Fitting a nanobody to a pyrin domain

Aromatic rings favor nonpolar cover, while charged side chains need water or a polar partner. This site, on a pyrin domain-containing protein from Aplocheiloidei fish, put both kinds side by side, so a binder had to cover the rings without stranding the charges.

The target sequence: MASEQLLKTLENMSNDDFETFKWFLEKPVVEDCKPIPKCHLEDAKRTKIVTKMIESYGDNLAVKVAIEVLRKQRLNDVAEKLKKAYEGE

The starting nanobody: QVQLQESGGGLVQAGGSLRLSCAASGSSIINYYVGWYRQAPGKQRELVAVIDSDGARIADSVKGRFTISRDNAKNTVYLQMDSLRPEDTAVYYCNAFGYYYPEDDYWGQGTQVTVSS

The two are predicted to dock like this:
């Protein structure tokens, strides 16, 4: 499900990549999606970020936002793996 | 369409400095995330720094040594690279990336930075 795939993705990235992921999550990266406020992301662990994304967007849109953020930080292979894993289940 | 032209690369000794420029044409850089990425031989392209209208993100590996800035009047983004190390040797690419549309993804041709020890 979305939470499992998102958490696997975030847990497999370096701390530097995770901080960049959070930086983009504060930004408008998908049309019709409000960014998550910085105060919800600061000092948040990877599990809490997954929870915030699903609470904010629901399963499908949370995965779409994650894919777009990963592409913006040029983790394109990670974005494609997430897309395939979520769509394939 | 946005066209990006990098300049400022070259050969420099360790501890030295370079300033890379990314001049944009075709659209204003204020509408994009503009960043610097680098790729060393045999390695994946990695983010160095990215800037938008509100702030910047600098990769941890270069934090404290590299600074990104922009000049909206010149439609140009800069990467100031100080305290250069041989491991900073790479081709540096400028990228402009639209906020919402994945097809708004533009790259320069790259500029070589070589740091000799």
């Amino acid at each position: 499900m979305a939470s499992e795939q998102l958490l696997k993705t975030l847990e497999n990235m370096s701390n530097d990549d995770f901080e960049t992921f959070k930086w983009f999550l504060e930004k408008p990266v998908v049309e019709d999606c409000k960014p998550i406020p910085k105060c919800h992301l600061e000092d948040a662990k990877r599990t809490k970020i997954v929870t915030k994304m699903i609470e904010s967007y629901g399963d499908n849109l949370a995965v779409k936002v994650a894919i777009e953020v990963l592409r913006k930080q040029r983790l394109n292979d990670v974005a494609e793996k997430l897309k395939k894993a979520y769509e394939g289940e | 369409q946005v066209q990006l032209q990098e300049s400022g690369g070259g050969l420099v000794q360790a501890g030295g400095s370079l300033r890379l420029s990314c001049a944009a044409s075709g659209s204003s850089i204020i509408n994009y995330y503009v960043g610097w990425y680098r790729q060393a031989p045999g390695k994946q392209r990695e983010l160095v720094a990215v800037i938008d209208s509100d702030g910047a993100r600098i990769a941890d590996s270069v934090k404290g040594r590299f600074t990104i800035s922009r000049d909206n009047a010149k439609n140009t983004v800069y990467l100031q690279m100080d305290s250069l190390r041989p491991e900073d040797t790479a081709v540096y690419y400028c990228n402009a990336f639209g906020y919402y549309y994945p097809e708004d993804d533009y790259w320069g041709q790259g500029t070589q930075v070589t740091v000799s020890s």

All structures and binding outcomes here were predicted by computer, not measured. Numbering runs sequentially along each chain and follows no antibody scheme.

The target's helices presented W23 and F24 alongside D16, E19, T20 and K72, while its loops supplied K27 through E31, and R74. Every edit was made to the nanobody, and each variant was compared with the baseline, the best design up to that point.

The first variant paired D52→L with F97→L. In CDR2, D52 had rested against the target's W23 and formed a salt bridge with K27, while F97 in CDR3 lay against the target's K72 and R74. This variant was predicted to be a far weaker binder than the baseline. It had no reliable modelled placement, so neither edit could be singled out.

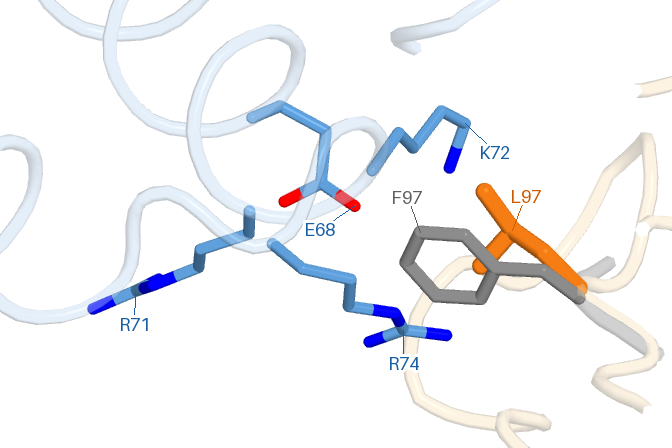
F97→L near target E68, R71, K72 and R74, with the variant laid onto the earlier pose, the old side chain gray, the new one orange and target residues blue. Each close-up shows one of several predicted models, with close polar atoms joined by dashes; the description keeps to bonds found in a majority of the models.

G55→S changed a CDR2 glycine that only grazed the target's W23. The edit yielded a tighter predicted binder and was carried forward. Serine hydrogen-bonded to target W23 and K27, which probably outweighed the loss of a bond from framework Y37 to the target's K72 backbone.

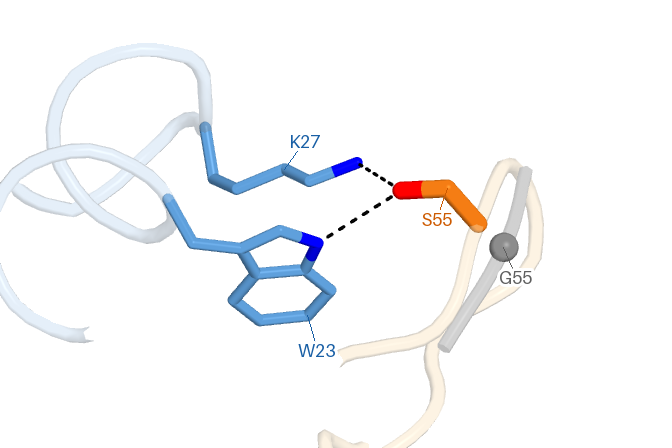
G55→S beside target W23 and K27.

Next door, A56→T replaced an alanine whose backbone hydrogen-bonded to target W23. When it was introduced, the modelled complex was weaker. The backbone bond survived and the nanobody's Y37 regained its bond, so the contacts did not explain the decline.

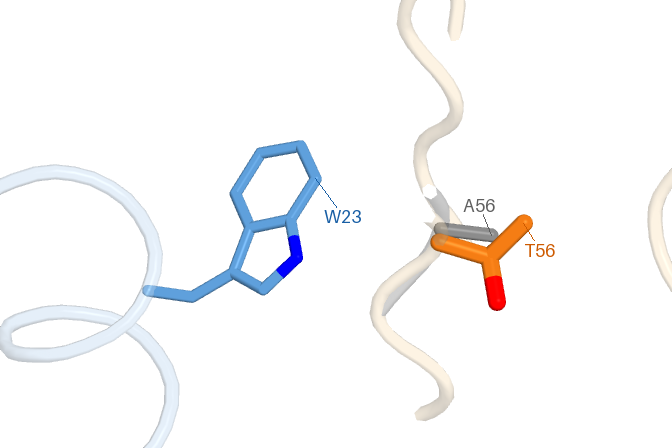
A56→T beside target W23.

R57→W came with F97→Y. R57 had formed a salt bridge with target D16, hydrogen-bonded to its backbone and to T20, and leaned on E19 and W23, while F97 sat by target K72. With these edits, the predicted hold loosened sharply, and no dependable pose emerged. Losing arginine's polar network was a plausible cause, though tyrosine may have contributed.

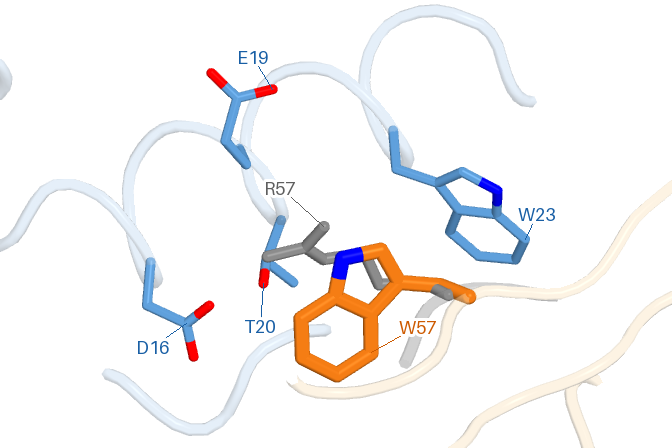
R57→W among target D16, E19, T20 and W23.

A56→L put leucine in place of the alanine that bonded to target W23 through its backbone. The nanobody was now expected to bind less readily. That bond remained, but others vanished, from binder Y33 to target P28 and from binder Y101 to target E31. Together with the threonine result, this suggested a preference for a small side chain.

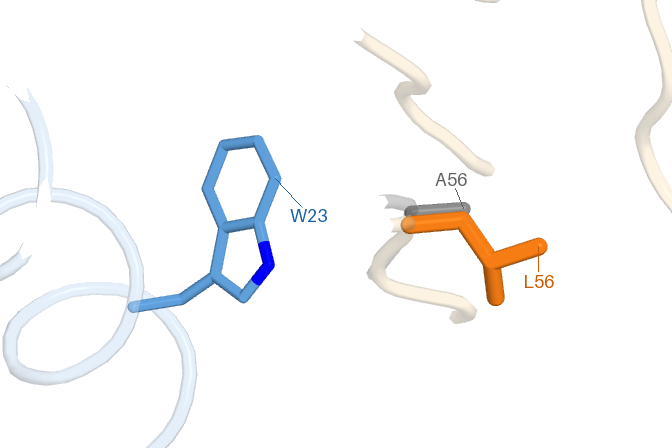
A56→L beside target W23.

In CDR1, Y33→F removed the hydroxyl from a tyrosine that touched target W23, F24, K27 and K72 and hydrogen-bonded to the P28 backbone. This variant was a stronger predicted binder and became the baseline. Phenylalanine gave up the bond but kept the packing, and binder F97 gained contact with target F24. A wholly nonpolar ring may have suited this aromatic patch better.

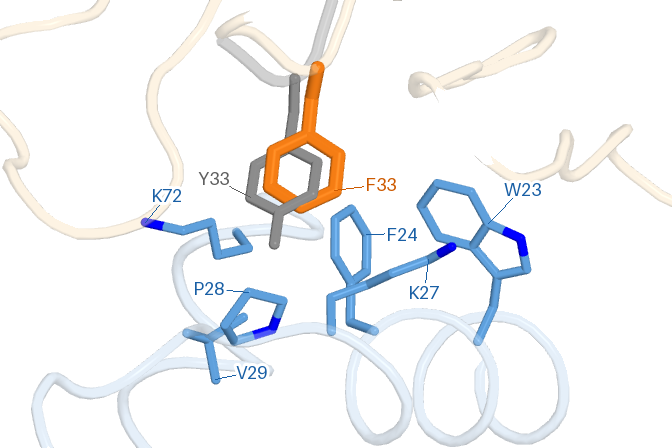
Y33→F among target W23, F24, K27, P28, V29 and K72.

G98→P and Y100→W altered CDR3, where G98 made a backbone hydrogen bond to target K72 and Y100 lay along target P28 through E31. The pair yielded a looser computed binder. Both sets of contacts persisted, and tryptophan added a bond to the P28 backbone, but binder Y101 lost its bond to E31. Either proline's rigidity or tryptophan's bulk might have strained the loop.

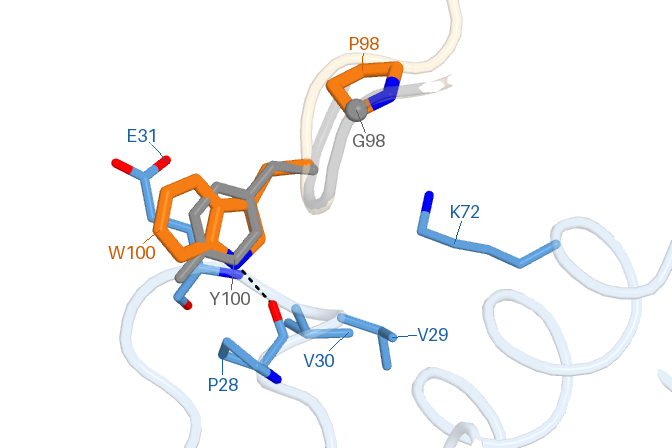
Y100→W and G98→P with target P28, V29, V30, E31 and K72.

D52→Y replaced the aspartate that touched target W23 and paired with K27. When it was introduced, the predicted complex was weaker. Tyrosine touched both residues and reached P28, but the salt bridge disappeared, as did binder Y99's backbone bond to target K72. Extra packing apparently could not replace the charge pair.

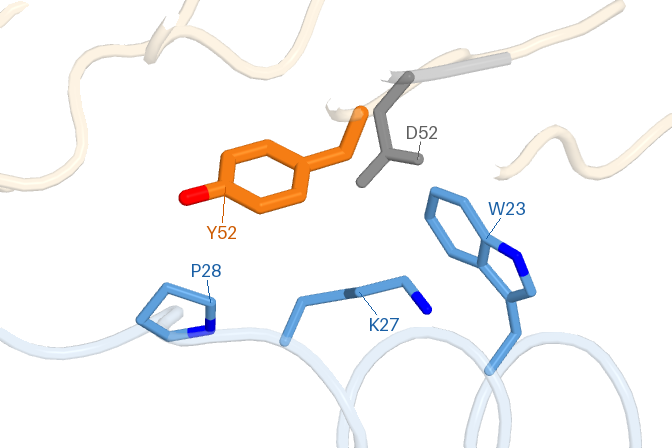
D52→Y with target W23, K27 and P28.

G98→D and D104→L changed the glycine bonded to target K72 and a CDR3 aspartate with no lasting target contact. With both, the modelled hold tightened, and the pair was kept. D98 preserved the backbone bond, while L104 made no steady contact. Binder F33 traded target K72 for V29, binder Y99 gained target K27, and binder Y101 lost its bond to target E31. The loop may have settled differently, but neither edit could be credited alone.

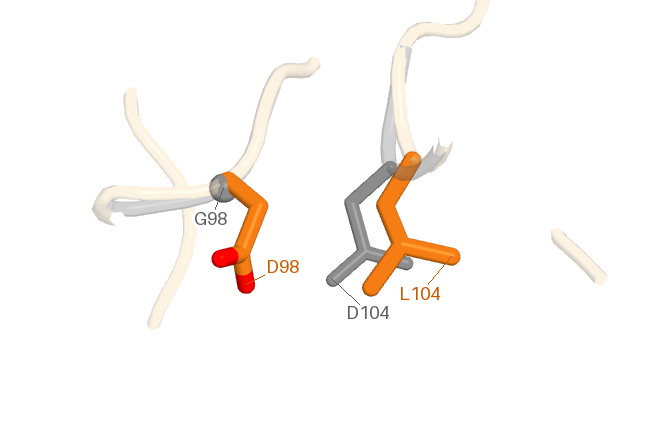
G98→D and D104→L, with no target residue close enough to draw.

Y99→P replaced a tyrosine that lay on target K27 and P28 and bonded through its backbone to K72. The nanobody was now predicted to bind far less readily. Proline merely brushed P28, and the backbone bonds from both 98 and 99 to K72 were gone. Its lack of an amide hydrogen and an aromatic ring probably mattered.

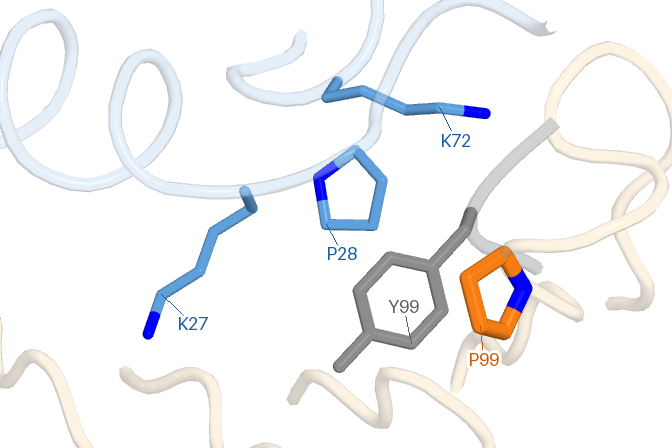
Y99→P with target K27, P28 and K72.

D105→E lengthened the CDR3 acid that paired with target R74. This variant was a weaker predicted binder than the baseline. The salt bridge remained, and binder F33 shifted from target V29 back to K72, leaving no clear explanation.

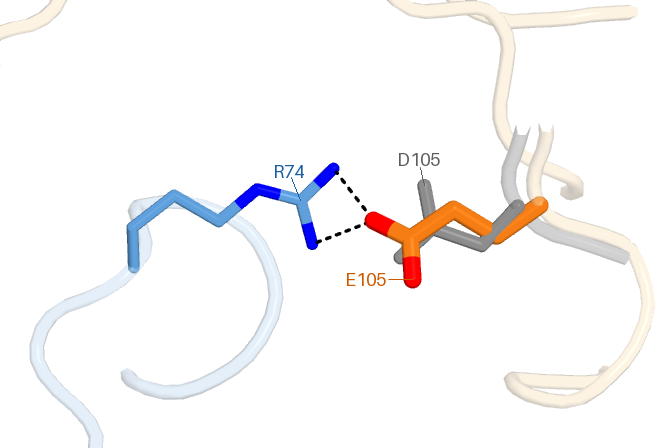
D105→E beside target R74.

F33→S and Y100→R replaced two rings, one on target W23, F24, K27 and V29, the other along P28 through E31. Together they yielded a much looser modelled binder. Neither new residue kept steady contact with the target, suggesting that lost aromatic cover at one or both positions was costly.

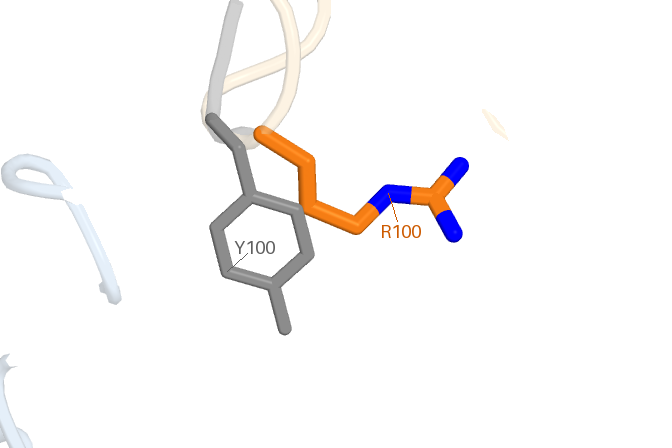
Y100→R, with the old binder laid onto the new pose and no target residue close enough to draw.

S55→R exchanged the serine that hydrogen-bonded to target W23 and K27. When it was introduced, the computed complex was far weaker, with no trustworthy pose. A long, positive side chain may have been crowded here, or repelled by K27.

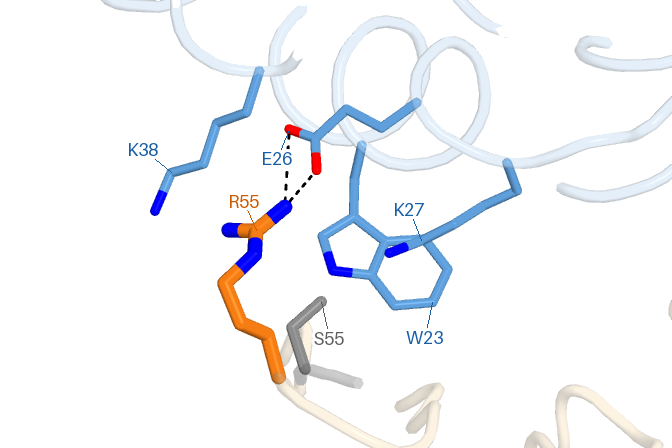
S55→R with target W23, E26, K27 and K38.

Y101→R changed a CDR3 tyrosine that by then only skimmed target E31 and K72. With this edit, the predicted hold was essentially unchanged, and the baseline stayed. Arginine found no lasting partner, consistent with a position that contributed little.

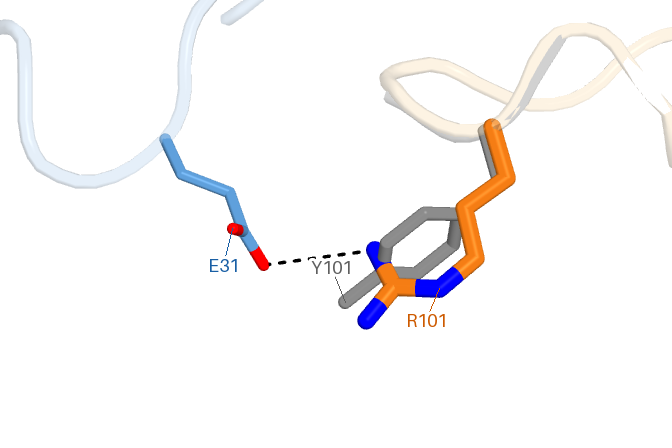
Y101→R near target E31.

D52→H came with the reversal D98→G. D52 had touched target W23 and paired with K27, and D98's backbone had bonded to target K72. The nanobody was now expected to bind much less readily. Histidine kept the packing and glycine the bond, but the salt bridge was lost, along with binder Y99's contact with K27. Removing either acid could have contributed.

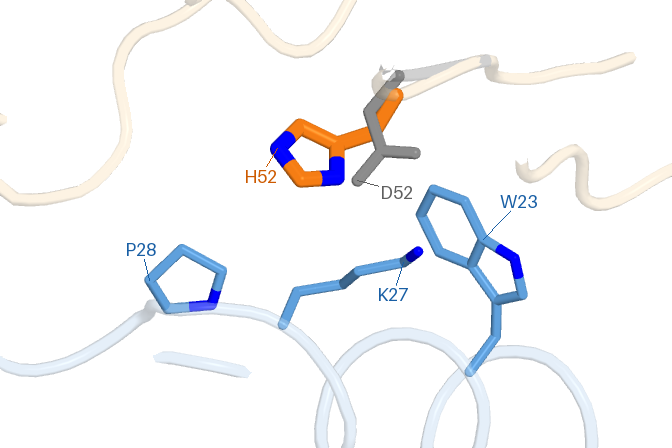
D52→H with target W23, K27 and P28.

D52→W and A59→K changed that same partner of target K27 and a CDR2 alanine that scarcely reached target D16. This variant was predicted to be a far weaker binder. Lysine formed salt bridges with target D16 and D17 and a hydrogen bond to T20, and tryptophan lay on W23, K27 and P28. However, the K27 salt bridge and binder D98's backbone bond disappeared. The result fitted a need for aspartate at 52, although lysine's effect was not isolated.

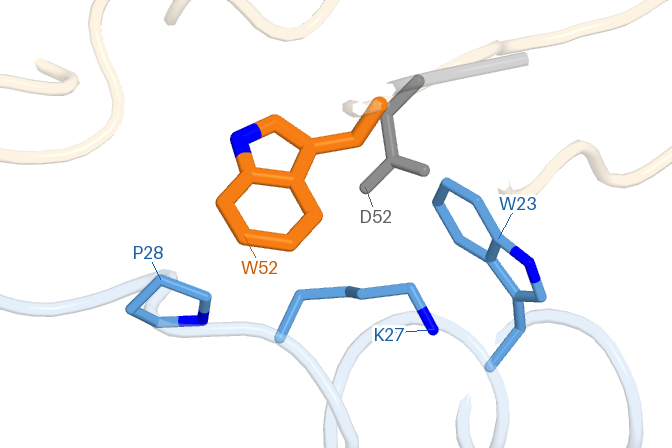
D52→W with target W23, K27 and P28.

The best design carried Y33→F, G55→S, G98→D and D104→L. It was predicted to bind far better than the start, with a confidently modelled interface.

Its sequence: QVQLQESGGGLVQAGGSLRLSCAASGSSIINYFVGWYRQAPGKQRELVAVIDSDSARIADSVKGRFTISRDNAKNTVYLQMDSLRPEDTAVYYCNAFDYYYPELDYWGQGTQVTVSS

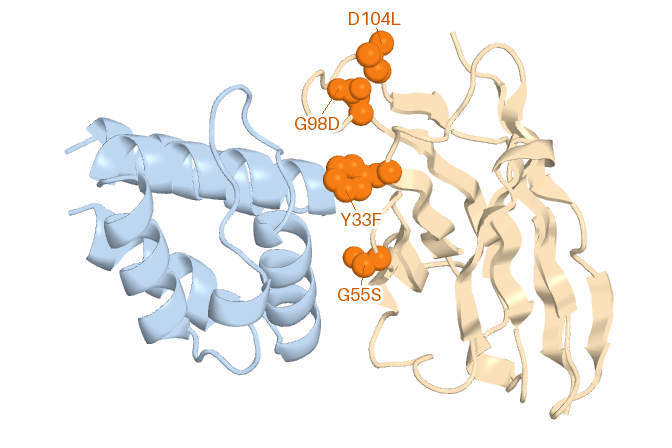
The whole final complex, with the target pale blue, the binder pale orange and side chains that differ from the start as orange spheres.

Overall, the predictions favored aromatic cover bordered by well-matched polar groups. On the nanobody, that meant phenylalanine at 33 over target W23 and F24, F97 against target F24 and K72, and tyrosines at 99 and 100 along the target's K27 to E31 loop. A small hydrogen-bonding serine suited 55, and the backbone at 98 and 99 held target K72. Binder D52, R57 and D105 supplied opposite charges for target K27, D16 and R74, respectively, while D98 and L104 were favored as a pair.

The predictions disfavored replacing the aspartate at 52, enlarging the alanine at 56, placing arginine at 55 or proline at 99, lengthening the acid at 105, and removing the rings at 33 and 100 together. Added contacts alone were a poor guide, since several variants gained them and still lost predicted affinity.